# Substitutions in a minibinder against an L,D-TPase domain protein

The target is an L,D-TPase catalytic domain-containing protein from unclassified candidate division Zixibacteria.

Target sequence: MKKITRFAAYIFLIGLFGISCQDPPVAALDGAKVALKLASDVGALRYAEDQYRVSEKLLRDGWMEMAHQNGRLAPFRNYHNADSLLALAAKTARDAQRLSLETIRSLDSLARSERNDLHVELSTWRESLDGALENFQAERHWTSAEFALNQADFLIRKSEFDEARKTLQKGRDELRNMEKAVAEYANDEAQKIGVWRRWVNETLDESKTNGTYAIIIDKSAHKTYLVKSGQLVRSFGCELGYNSARQKLFAGDGATPEGTYYVTKVKHSSKFHKALLINFPNQVDLRRLRDNKVKGIISRYARAGALIEIHGEGGKNRDWTDGCIAMTNEDIDHLMQYSSVGMPVTIVRRSDLWP

Starting binder: MLRQFYLFIDSGNGEMDMIPFKSPNDYDKAEKIRKKYVKKFIKEYDLDLEDEDNNGMYAKLYLDDDGFKPKLIDVSIYEEDGKLKYERR

Here is the predicted structure of the unmutated complex.
């Protein structure tokens, strides 16, 4: 083998010293880091996660490639791959930022549209409920939906659009439940008004024939009527079980029962001031309980309940009992003056007999 | 016998760092190096650290920012070939 001449070796060495070394792409790295921060700041982990995760990987790969080249001897360094990865990381992060902002604008628009739709529906139902506020369950559902609307307004102002939309959905569910309660009340009332009127008339007829006192409770009117000899003597206000828009079906349902009863005990001293105990459940109530168990409407282990009273400690201007009929202490004092064991007590949902 | 590792630190507030280091492929030695850099980072940012979460190749770090609860700091270690050696969430 011929040896390379000393002149060729000197030219080769001079050629090596003439090679320009690349600088590491620190500006591209810093630009990528800023781009990822800006995307993260607008919520890209939430709204553009896939693109943001790609940008993170590109940043890591580019940074590690730059560090790898930094560890090489100067004439062998090549930063082209690192620079390309870091530029792509920055571009991908900017795309994630843009997508996130677009998604946020869309969610804002949707939340406001859904909020306005719920508001219109609630306003429409408020007008209808003013004419039919005898349905306490429907009012509760409407109130819960209104609360959800107000809560959604707060969340929208805080730019919490996902939570606002979840809250609005809960409000719409409450509105659907309100619609069911209204429909059930209207259907049940239409089928039973004749029955309730018959019970009232039978009570009045017996009172007239015997010249005796009786009590008629109209749940929709929130009135306890004292009658004698078929004639109204006195009208008292009353408060009912918290779930009294319908017939009592089982113990603990919060409903005041509907039926024909009589006083079984007069309590001149009670934790509720004074009380009249009635014969709930009667045989009609017990037959209804059994039939409803067979039909699967209530649990096979359900109980009818007991201890339904007309009592004092009322005057709260709301239905609050577990099924009893509450009056003010003044009113139960007055009613008690005419009350005796065996006195008829007829409870109906609606009678339309007295104002 | 020495292997190339990369320690990534991300505070979640835009503070990012990458620390290349060489260590034997020995878990305990790499963990000592990680702990050294994590202690430096905690001191620099005056962080509160829950010691019970410092288990080997990662630590939970909290950045105290104007009396708000500190954010969790993610810590990851990569080998030269890009394989994930250790990741903390």
């Amino acid at each position: 083998m011929k040896k390379i001449t000393r002149f060729a070796a000197y030219i080769f060495l001079i050629g090596l010293f003439g090679i320009s070394c690349q600088d590491p792409p620190v500006a591209a790295l810093d630009g990528a880091k800023v781009a990822l921060k800006l995307a993260s700041d607008v919520g890209a982990l939430r709204y553009a996660e896939d693109q943001y995760r790609v940008s993170e990987k590109l940043l890591r790969d580019g940074w590690m490639e730059m560090a790898h080249q930094n560890g090489r001897l100067a004439p062998f360094r090549n930063y082209h791959n690192a620079d390309s990865l870091l530029a792509l990381a920055a571009k991908t992060a900017r795309d994630a930022q843009r997508l996130s902002l677009e998604t946020i604008r869309s969610l804002d628009s949707l939340a406001r549209s859904e909020r306005n739709d719920l508001h219109v529906e609630l306003s429409t139902w408020r007008e209808s409920l003013d004419g039919a506020l005898e349905n306490f369950q429907a009012e509760r559902h409407w109130t819960s939906a209104e609360f959800a609307l107000n809560q959604a307004d707060f969340l929208i102002r805080k730019s919490e659009f996902d939570e606002a939309r979840k809250t609005l959905q809960k409000g719409r569910d409450e509105l659907r439940n309100m619609e069911k309660a209204v429909a059930e009340y209207a259907n049940d009332e239409a089928q039973k008004i004749g029955v309730w009127r018959r019970w009232v008339n039978e009570t009045l007829d017996e009172s007239k024939t015997n010249g005796t006192y009786a009590i008629i409770i109209d749940k929709s009117a929130h009135k306890t009527y004292l009658v004698k000899s078929g004639q109204l003597v006195r009208s008292f206000g009353c408060e009912l079980g918290y779930n009294s828009a319908r017939q009592k079906l089982f113990a603990g349902d919060g409903a005041t029962p509907e039926g024909t009863y009589y006083v079984t005990k007069v309590k001149h001293s009670s934790k509720f001031h004074k009380a009249l105990l009635i014969n709930f459940p009667n045989q009609v109530d017990l037959r209804r309980l059994r039939d409803n168990k067979v039909k699967g409407i209530i649990s096979r282990y359900a109980r009818a309940g007991a201890l339904i009273e007309i009592h004092g400690e009322g005057g709260k201007n709301r239905d609050w009992t577990d099924g009893c009929i509450a009056m003010t202490n003044e009113d139960i004092d007055h009613l008690m003056q005419y009350s005796s064991v065996g006195m008829p007590v007829t409870i109906v949902r609606r009678s339309d007999l007295w104002p | 016998m020495l292997r190339q590792f990369y320690l990534f630190i991300d505070s979640g507030n835009g503070e990012m760092d990458m620390i290349p280091f060489k260590s034997p492929n020995d878990y305990d030695k790499a963990e000592k190096i990680r702990k050294k850099y994590v202690k430096k980072f905690i001191k620099e940012y005056d962080l509160d650290l829950e010691d019970e979460d410092n288990n080997g190749m990662y630590a939970k770090l909290y950045l105290d920012d104007d009396g708000f609860k500190p954010k969790l700091i993610d810590v990851s270690i990569y080998e030269e070939d890009g394989k994930l050696k250790y990741e903390r969430r």

Every structure and outcome here is a computed prediction, and none has been measured in the laboratory.

## The face of the binder's sheet

In the starting binder, Met18 rests against target Trp63, while Tyr78 makes no steady contact. Can M18L/Y78H be regarded as beneficial for engagement of the target?

No, it is predicted to be detrimental, and the starting design remains the current lead. The variant cannot be placed reliably on the target. Branched leucine may fit the indole ring less well than flexible methionine, though Y78H could also contribute.

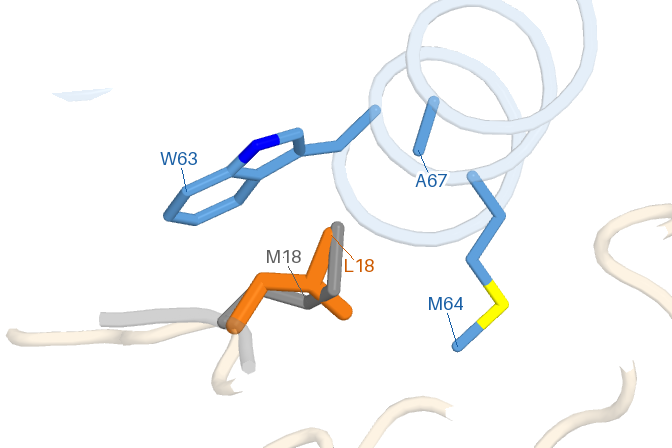
M18L beside target Trp63, Met64 and Ala67, with the old side chain gray, the new one orange and target residues blue. Dashes in these pictures mark polar contacts in a single prediction; the text counts only contacts that most of the models share.

Neither Lys60, on the binder's third strand, nor Tyr86, on its fifth, touches the target consistently. Is the K60E/Y86F variant a stronger binder?

Yes, it is predicted to be far stronger, and it becomes the current lead. The pose shifts, and binder Glu60 lies against target Arg60 in a salt bridge, while Phe86 makes no steady contact. Target Met64 gains contact with binder Met18 and loses it with Phe8. Replacing a positive charge with a negative one near arginine probably explains the gain, although K60E is not tested alone.

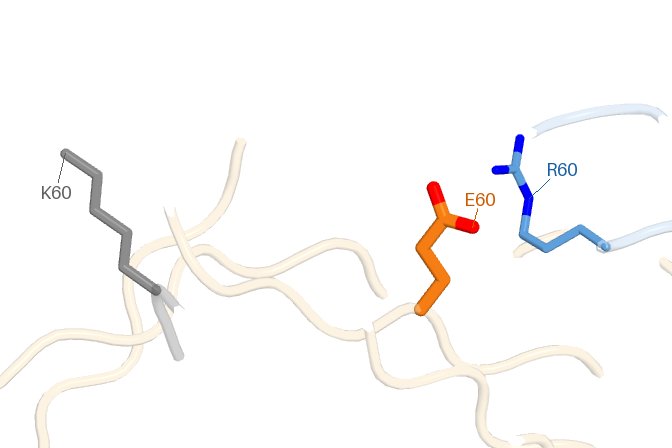
K60E with target Arg60, the old binder laid onto the new pose.

On the binder's first strand, Tyr6 covers target Met64, Ala67 and His68, and Phe8 leans on target Arg60. Does Y6A/F8G disrupt association with the target?

Yes, predicted association is severely disrupted, and the variant is dropped. No dependable pose emerges. Alanine and glycine presumably cannot fill the space of two aromatic rings, and glycine may also loosen the strand.

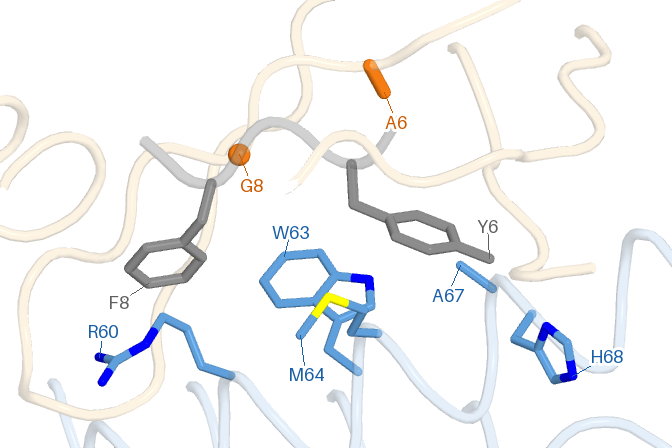
Y6A/F8G laid onto the earlier pose, with target Arg60, Trp63, Met64, Ala67 and His68.

Binder Met18 contacts target Trp63 and Met64, and binder Glu60 pairs with target Arg60. Does M18F/E60K favour or disfavour binding?

It strongly disfavours modelled binding, so the current lead stands. The variant has no well-defined placement. Restoring lysine removes the salt bridge's negative partner, and rigid phenylalanine may crowd the tryptophan, but the two effects cannot be separated.

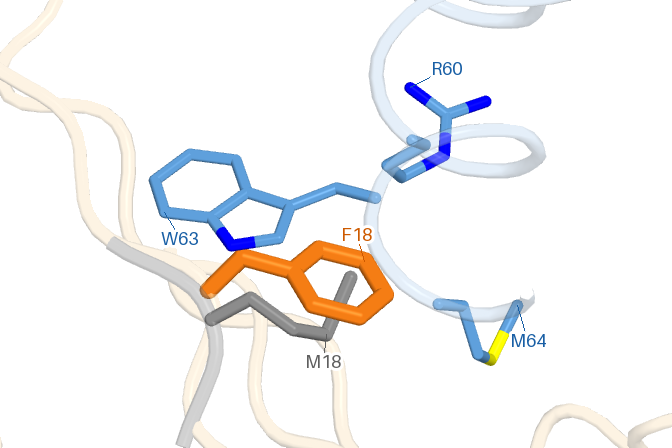
M18F laid onto the earlier pose, with target Arg60, Trp63 and Met64.

## The first hairpin and outlying positions

Binder Phe8 touches target Arg60, and Glu15, in the loop between the binder's first two strands, forms a salt bridge with target Lys37. Is the F8L/E15D variant going to bind worse?

Yes, it is expected to bind far worse and is set aside. No reliable complex is found. Both substitutions keep the general chemistry but shrink the side chain, which suggests that reach or shape matters at one or both positions.

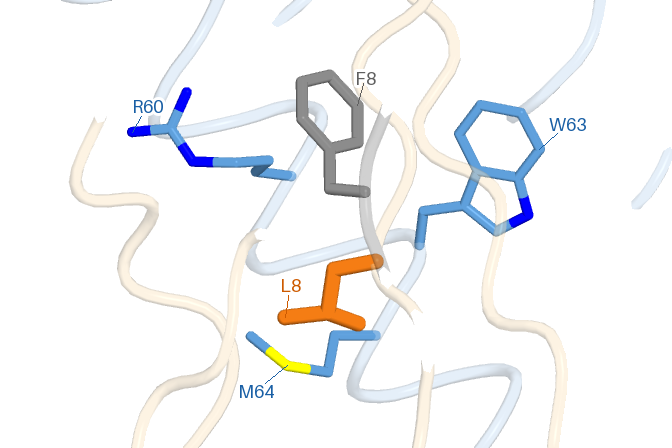
F8L laid onto the earlier pose, with target Arg60, Trp63 and Met64.

Binder Asp10 sits near the like charge of target Glu56, and binder Asp17 grazes target Trp63. Can D10E/D17S be regarded as beneficial for engagement?

No, it is predicted to be inconsequential and is not kept. The binder adopts a different pose, with Glu10 forming a salt bridge to target Arg157 and Ser17 brushing target Phe154. The tie therefore says little about the repulsion at the original site.

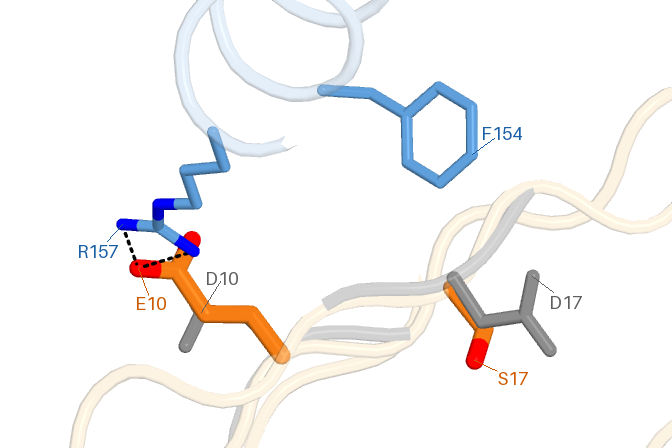
D10E/D17S with target Phe154 and Arg157, the old binder laid onto the new pose.

Binder Asn25, in a loop, and Glu79, on the fourth strand, have no lasting target contacts. Is the N25L/E79Y variant a stronger binder?

Yes, it is computed to be stronger, and both substitutions enter the current lead. Neither Leu25 nor Tyr79 engages the target steadily, so the contacts do not explain the improvement.

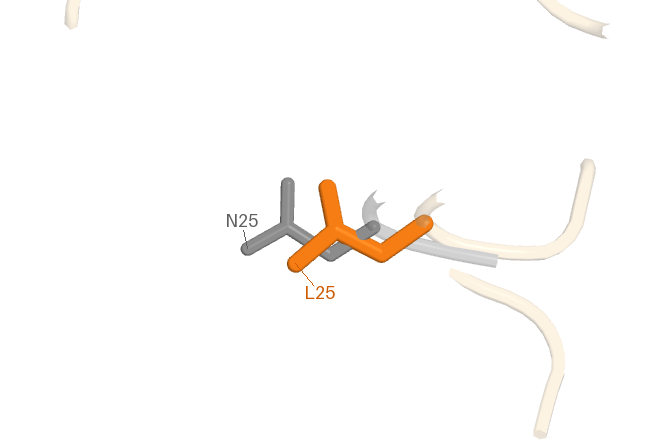
N25L, with no target residue close enough to be drawn.

## The hairpin loop and central strands

Binder Glu15 pairs with target Lys37, while binder Tyr62 hydrogen-bonds to target Arg60 and lies against both it and Met64. Does E15W/Y62L disrupt association?

Yes, modelled association is badly disrupted, and the current lead is unchanged. The variant finds no convincing pose. Tryptophan cannot supply the salt bridge, nor leucine the side-chain hydrogen bond, and either loss could be responsible.

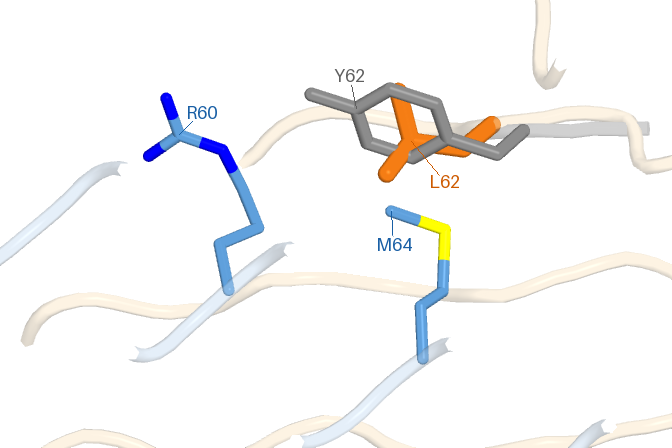
Y62L laid onto the earlier pose, with target Arg60 and Met64.

With binder Glu15 still paired to target Lys37, and binder Met18 against target Trp63 and Met64, does E15Y/M18Y favour or disfavour binding?

It greatly disfavours predicted binding and is discarded. The binder moves elsewhere, setting Tyr18 against target Phe147 and Phe154, with Tyr15 just reaching target Arg157. The lost charge, the added bulk or both may make the original site less suitable.

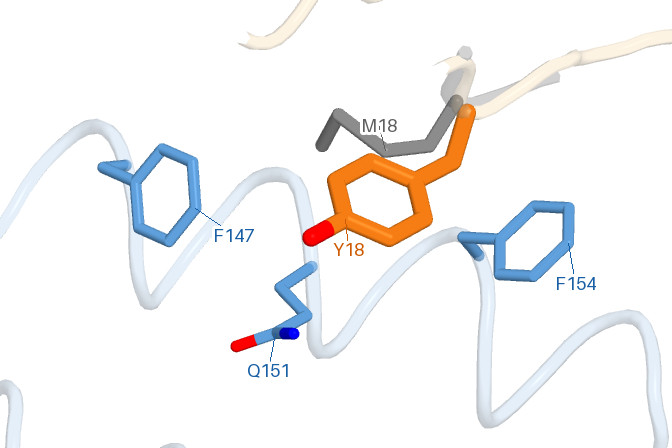
M18Y with target Phe147, Gln151 and Phe154, the old binder laid onto the new pose.

Binder Phe8 and Glu60 both contact target Arg60, the latter through a salt bridge. Is the F8N/E60D variant going to bind worse?

Yes, it is expected to bind worse, and the current lead stays. Asn8 still touches the arginine, but Asp60 has no steady contact, and binder Tyr58 loses its hydrogen bond to target Glu56. Binder Asn13 gains a hydrogen bond to target Ser40, and binder Met16 reaches target Arg60 and Trp63, without making up the difference. Aspartate, one methylene shorter than glutamate, probably cannot span the gap, though losing the phenyl ring may also hurt.

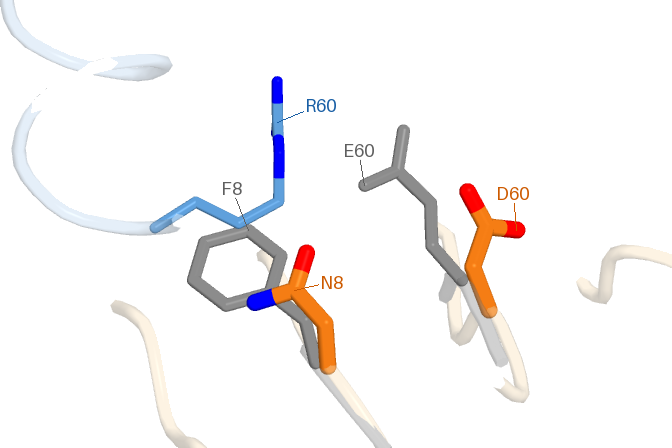
F8N/E60D with target Arg60.

Binder Phe8 rests on target Arg60, and binder Met18 on target Trp63 and Met64. Can F8Y/M18Q be regarded as beneficial for engagement?

No, it is predicted to be highly detrimental and is not carried forward. Its placement is uncertain. Both substitutions add polar groups, which may be costly to bury against a largely nonpolar patch.

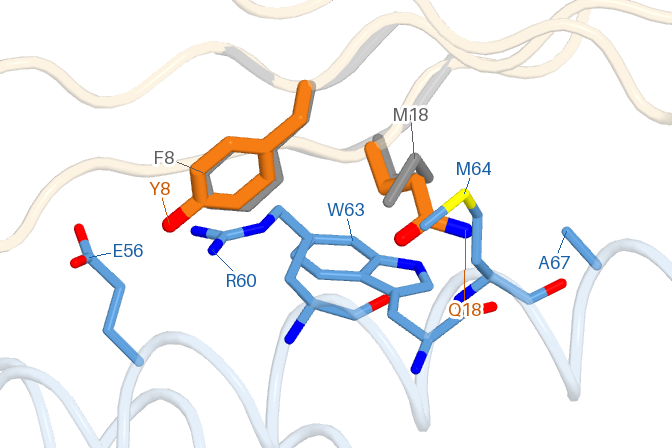
F8Y/M18Q laid onto the earlier pose, with target Glu56, Arg60, Trp63, Met64 and Ala67.

## The loops and the second and third strands

Binder Asn54 lies in a loop without steady target contact, and Tyr58, on the third strand, hydrogen-bonds to target Glu56. Is the N54F/Y58S variant a stronger binder?

Yes, it is predicted to be stronger and becomes the current lead. Neither new residue touches the target consistently, but the packing rearranges. Binder Phe8 gains target Trp63 and Met64, while binder Tyr6, Met18 and Tyr62 lose packing against target His68, Met64 and Arg60, respectively. The Tyr58 hydrogen bond appears dispensable, and better seating of Phe8 may explain the gain, though neither substitution can be credited alone.

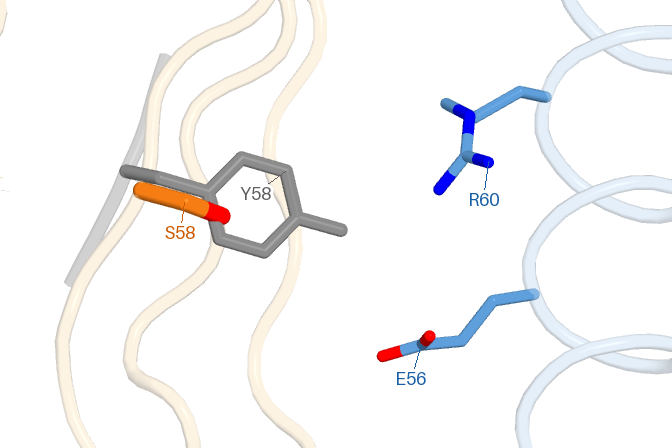
Y58S with target Glu56 and Arg60.

Binder Gly14 makes a backbone hydrogen bond to target Ser40, and binder Met16 nestles among target Glu56, Leu59 and Arg60. Does G14Y/M16D disrupt association?

Yes, computed association is severely disrupted, and the variant is dropped. No trustworthy pose remains. Aspartate would put a negative charge beside target Glu56 and remove nonpolar packing, while tyrosine may distort a loop shape that glycine allows.

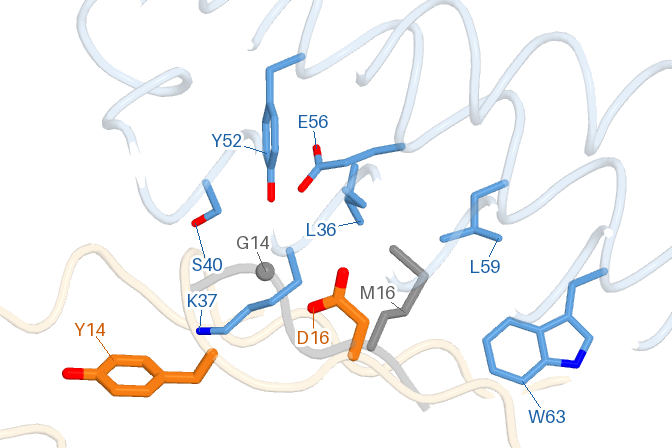
G14Y/M16D laid onto the earlier pose, with target Leu36, Lys37, Ser40, Tyr52, Glu56, Leu59 and Trp63.

Binder Asp17 skims target Lys33 and Trp63, while binder Lys69 lies along target Met64 and forms a salt bridge with target Glu65. Does D17W/K69S favour or disfavour binding?

It sharply disfavours modelled binding, leaving the current lead in place. The complex is poorly defined. Serine lacks both the charge and the long hydrocarbon stem of lysine, a plausible cause, although the bulky tryptophan may also interfere.

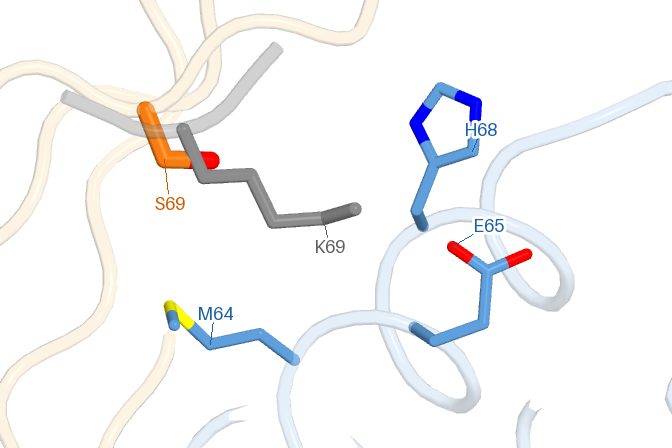
K69S laid onto the earlier pose, with target Met64, Glu65 and His68.

Binder Asp17 lightly touches target Lys33 and Trp63, and binder Met18 rests on that same tryptophan. Is the D17V/M18L variant going to bind worse?

Yes, it is expected to bind far worse and is not retained. Val17 grazes target Trp63, and Leu18 contacts target Trp63 and Met64. Binder Met16 trades target Arg60 for Leu36, and binder Tyr62 regains packing against the arginine. However, binder Phe8 loses target Met64, and binder Gly14 loses its hydrogen bond to target Ser40. The added local contact may come at the cost of a poorer overall fit.

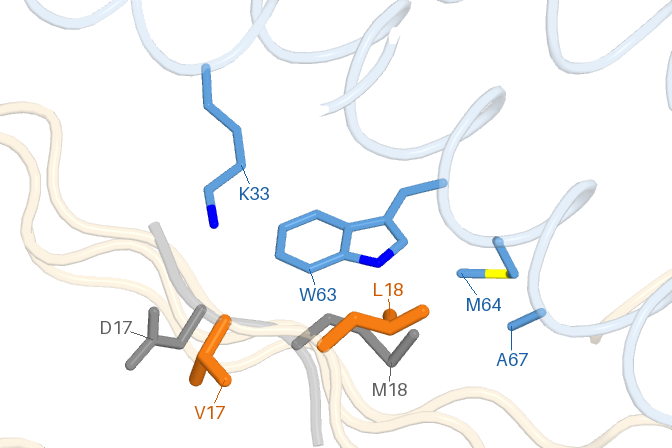
D17V/M18L with target Lys33, Trp63, Met64 and Ala67.

Binder Met16 contacts target Glu56, Leu59 and Arg60, and binder Glu60 holds its salt bridge to that arginine. Can M16I/E60K be regarded as beneficial for engagement?

No, it is predicted to be detrimental, and the current lead stands. In a different pose, Ile16 meets target Asp153 and Phe154, while Lys60 brushes target Glu146 and Asn150. The charge reversal probably undermines the original site, consistent with the other substitutions at binder position 60, though isoleucine may contribute.

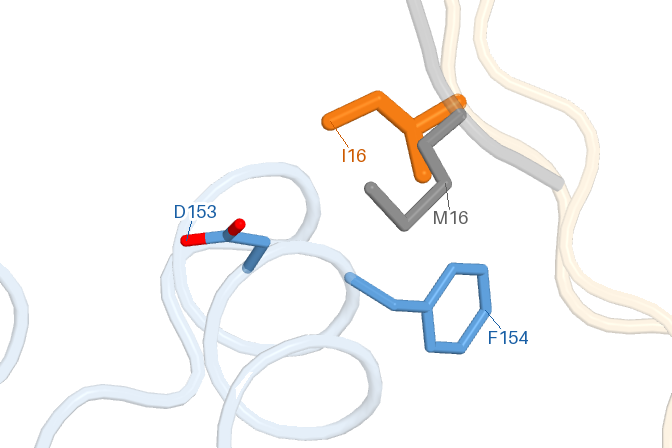
M16I with target Asp153 and Phe154, the old binder laid onto the new pose.

## The whole interface

The best design carries N25L/N54F/Y58S/K60E/E79Y/Y86F. It is predicted to bind far better than the start, with a confidently modelled interface.

Final binder: MLRQFYLFIDSGNGEMDMIPFKSPLDYDKAEKIRKKYVKKFIKEYDLDLEDEDFNGMSAELYLDDDGFKPKLIDVSIYYEDGKLKFERR

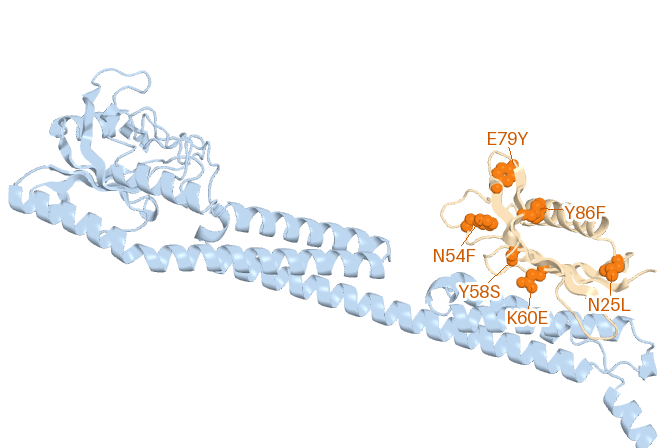
The final complex, with the target pale blue, the binder pale orange and side chains that differ from the start as orange spheres.

The predictions favour a binder sheet that covers the target's helical patch around Arg60, Trp63 and Met64 with aromatic Tyr6, Phe8 and Tyr62 and flexible, nonpolar Met16 and Met18. Around these they favour long, complementary charges: binder Glu60 for target Arg60, binder Glu15 for target Lys37, and binder Lys69 for target Glu65. The backbone of binder Asn13 and Gly14 adds hydrogen bonds to target Ser40, and binder Asp64 hydrogen-bonds to target His68.

Because substitutions come in pairs, each position's role remains an inference. On the binder, the predictions argue against shortening or reversing the charged side chain at 60, removing the charges at 15 and 69, shrinking the interface aromatics, enlarging Gly14, or exchanging Met16 and Met18 for branched or polar residues, or Met18 for an aromatic one.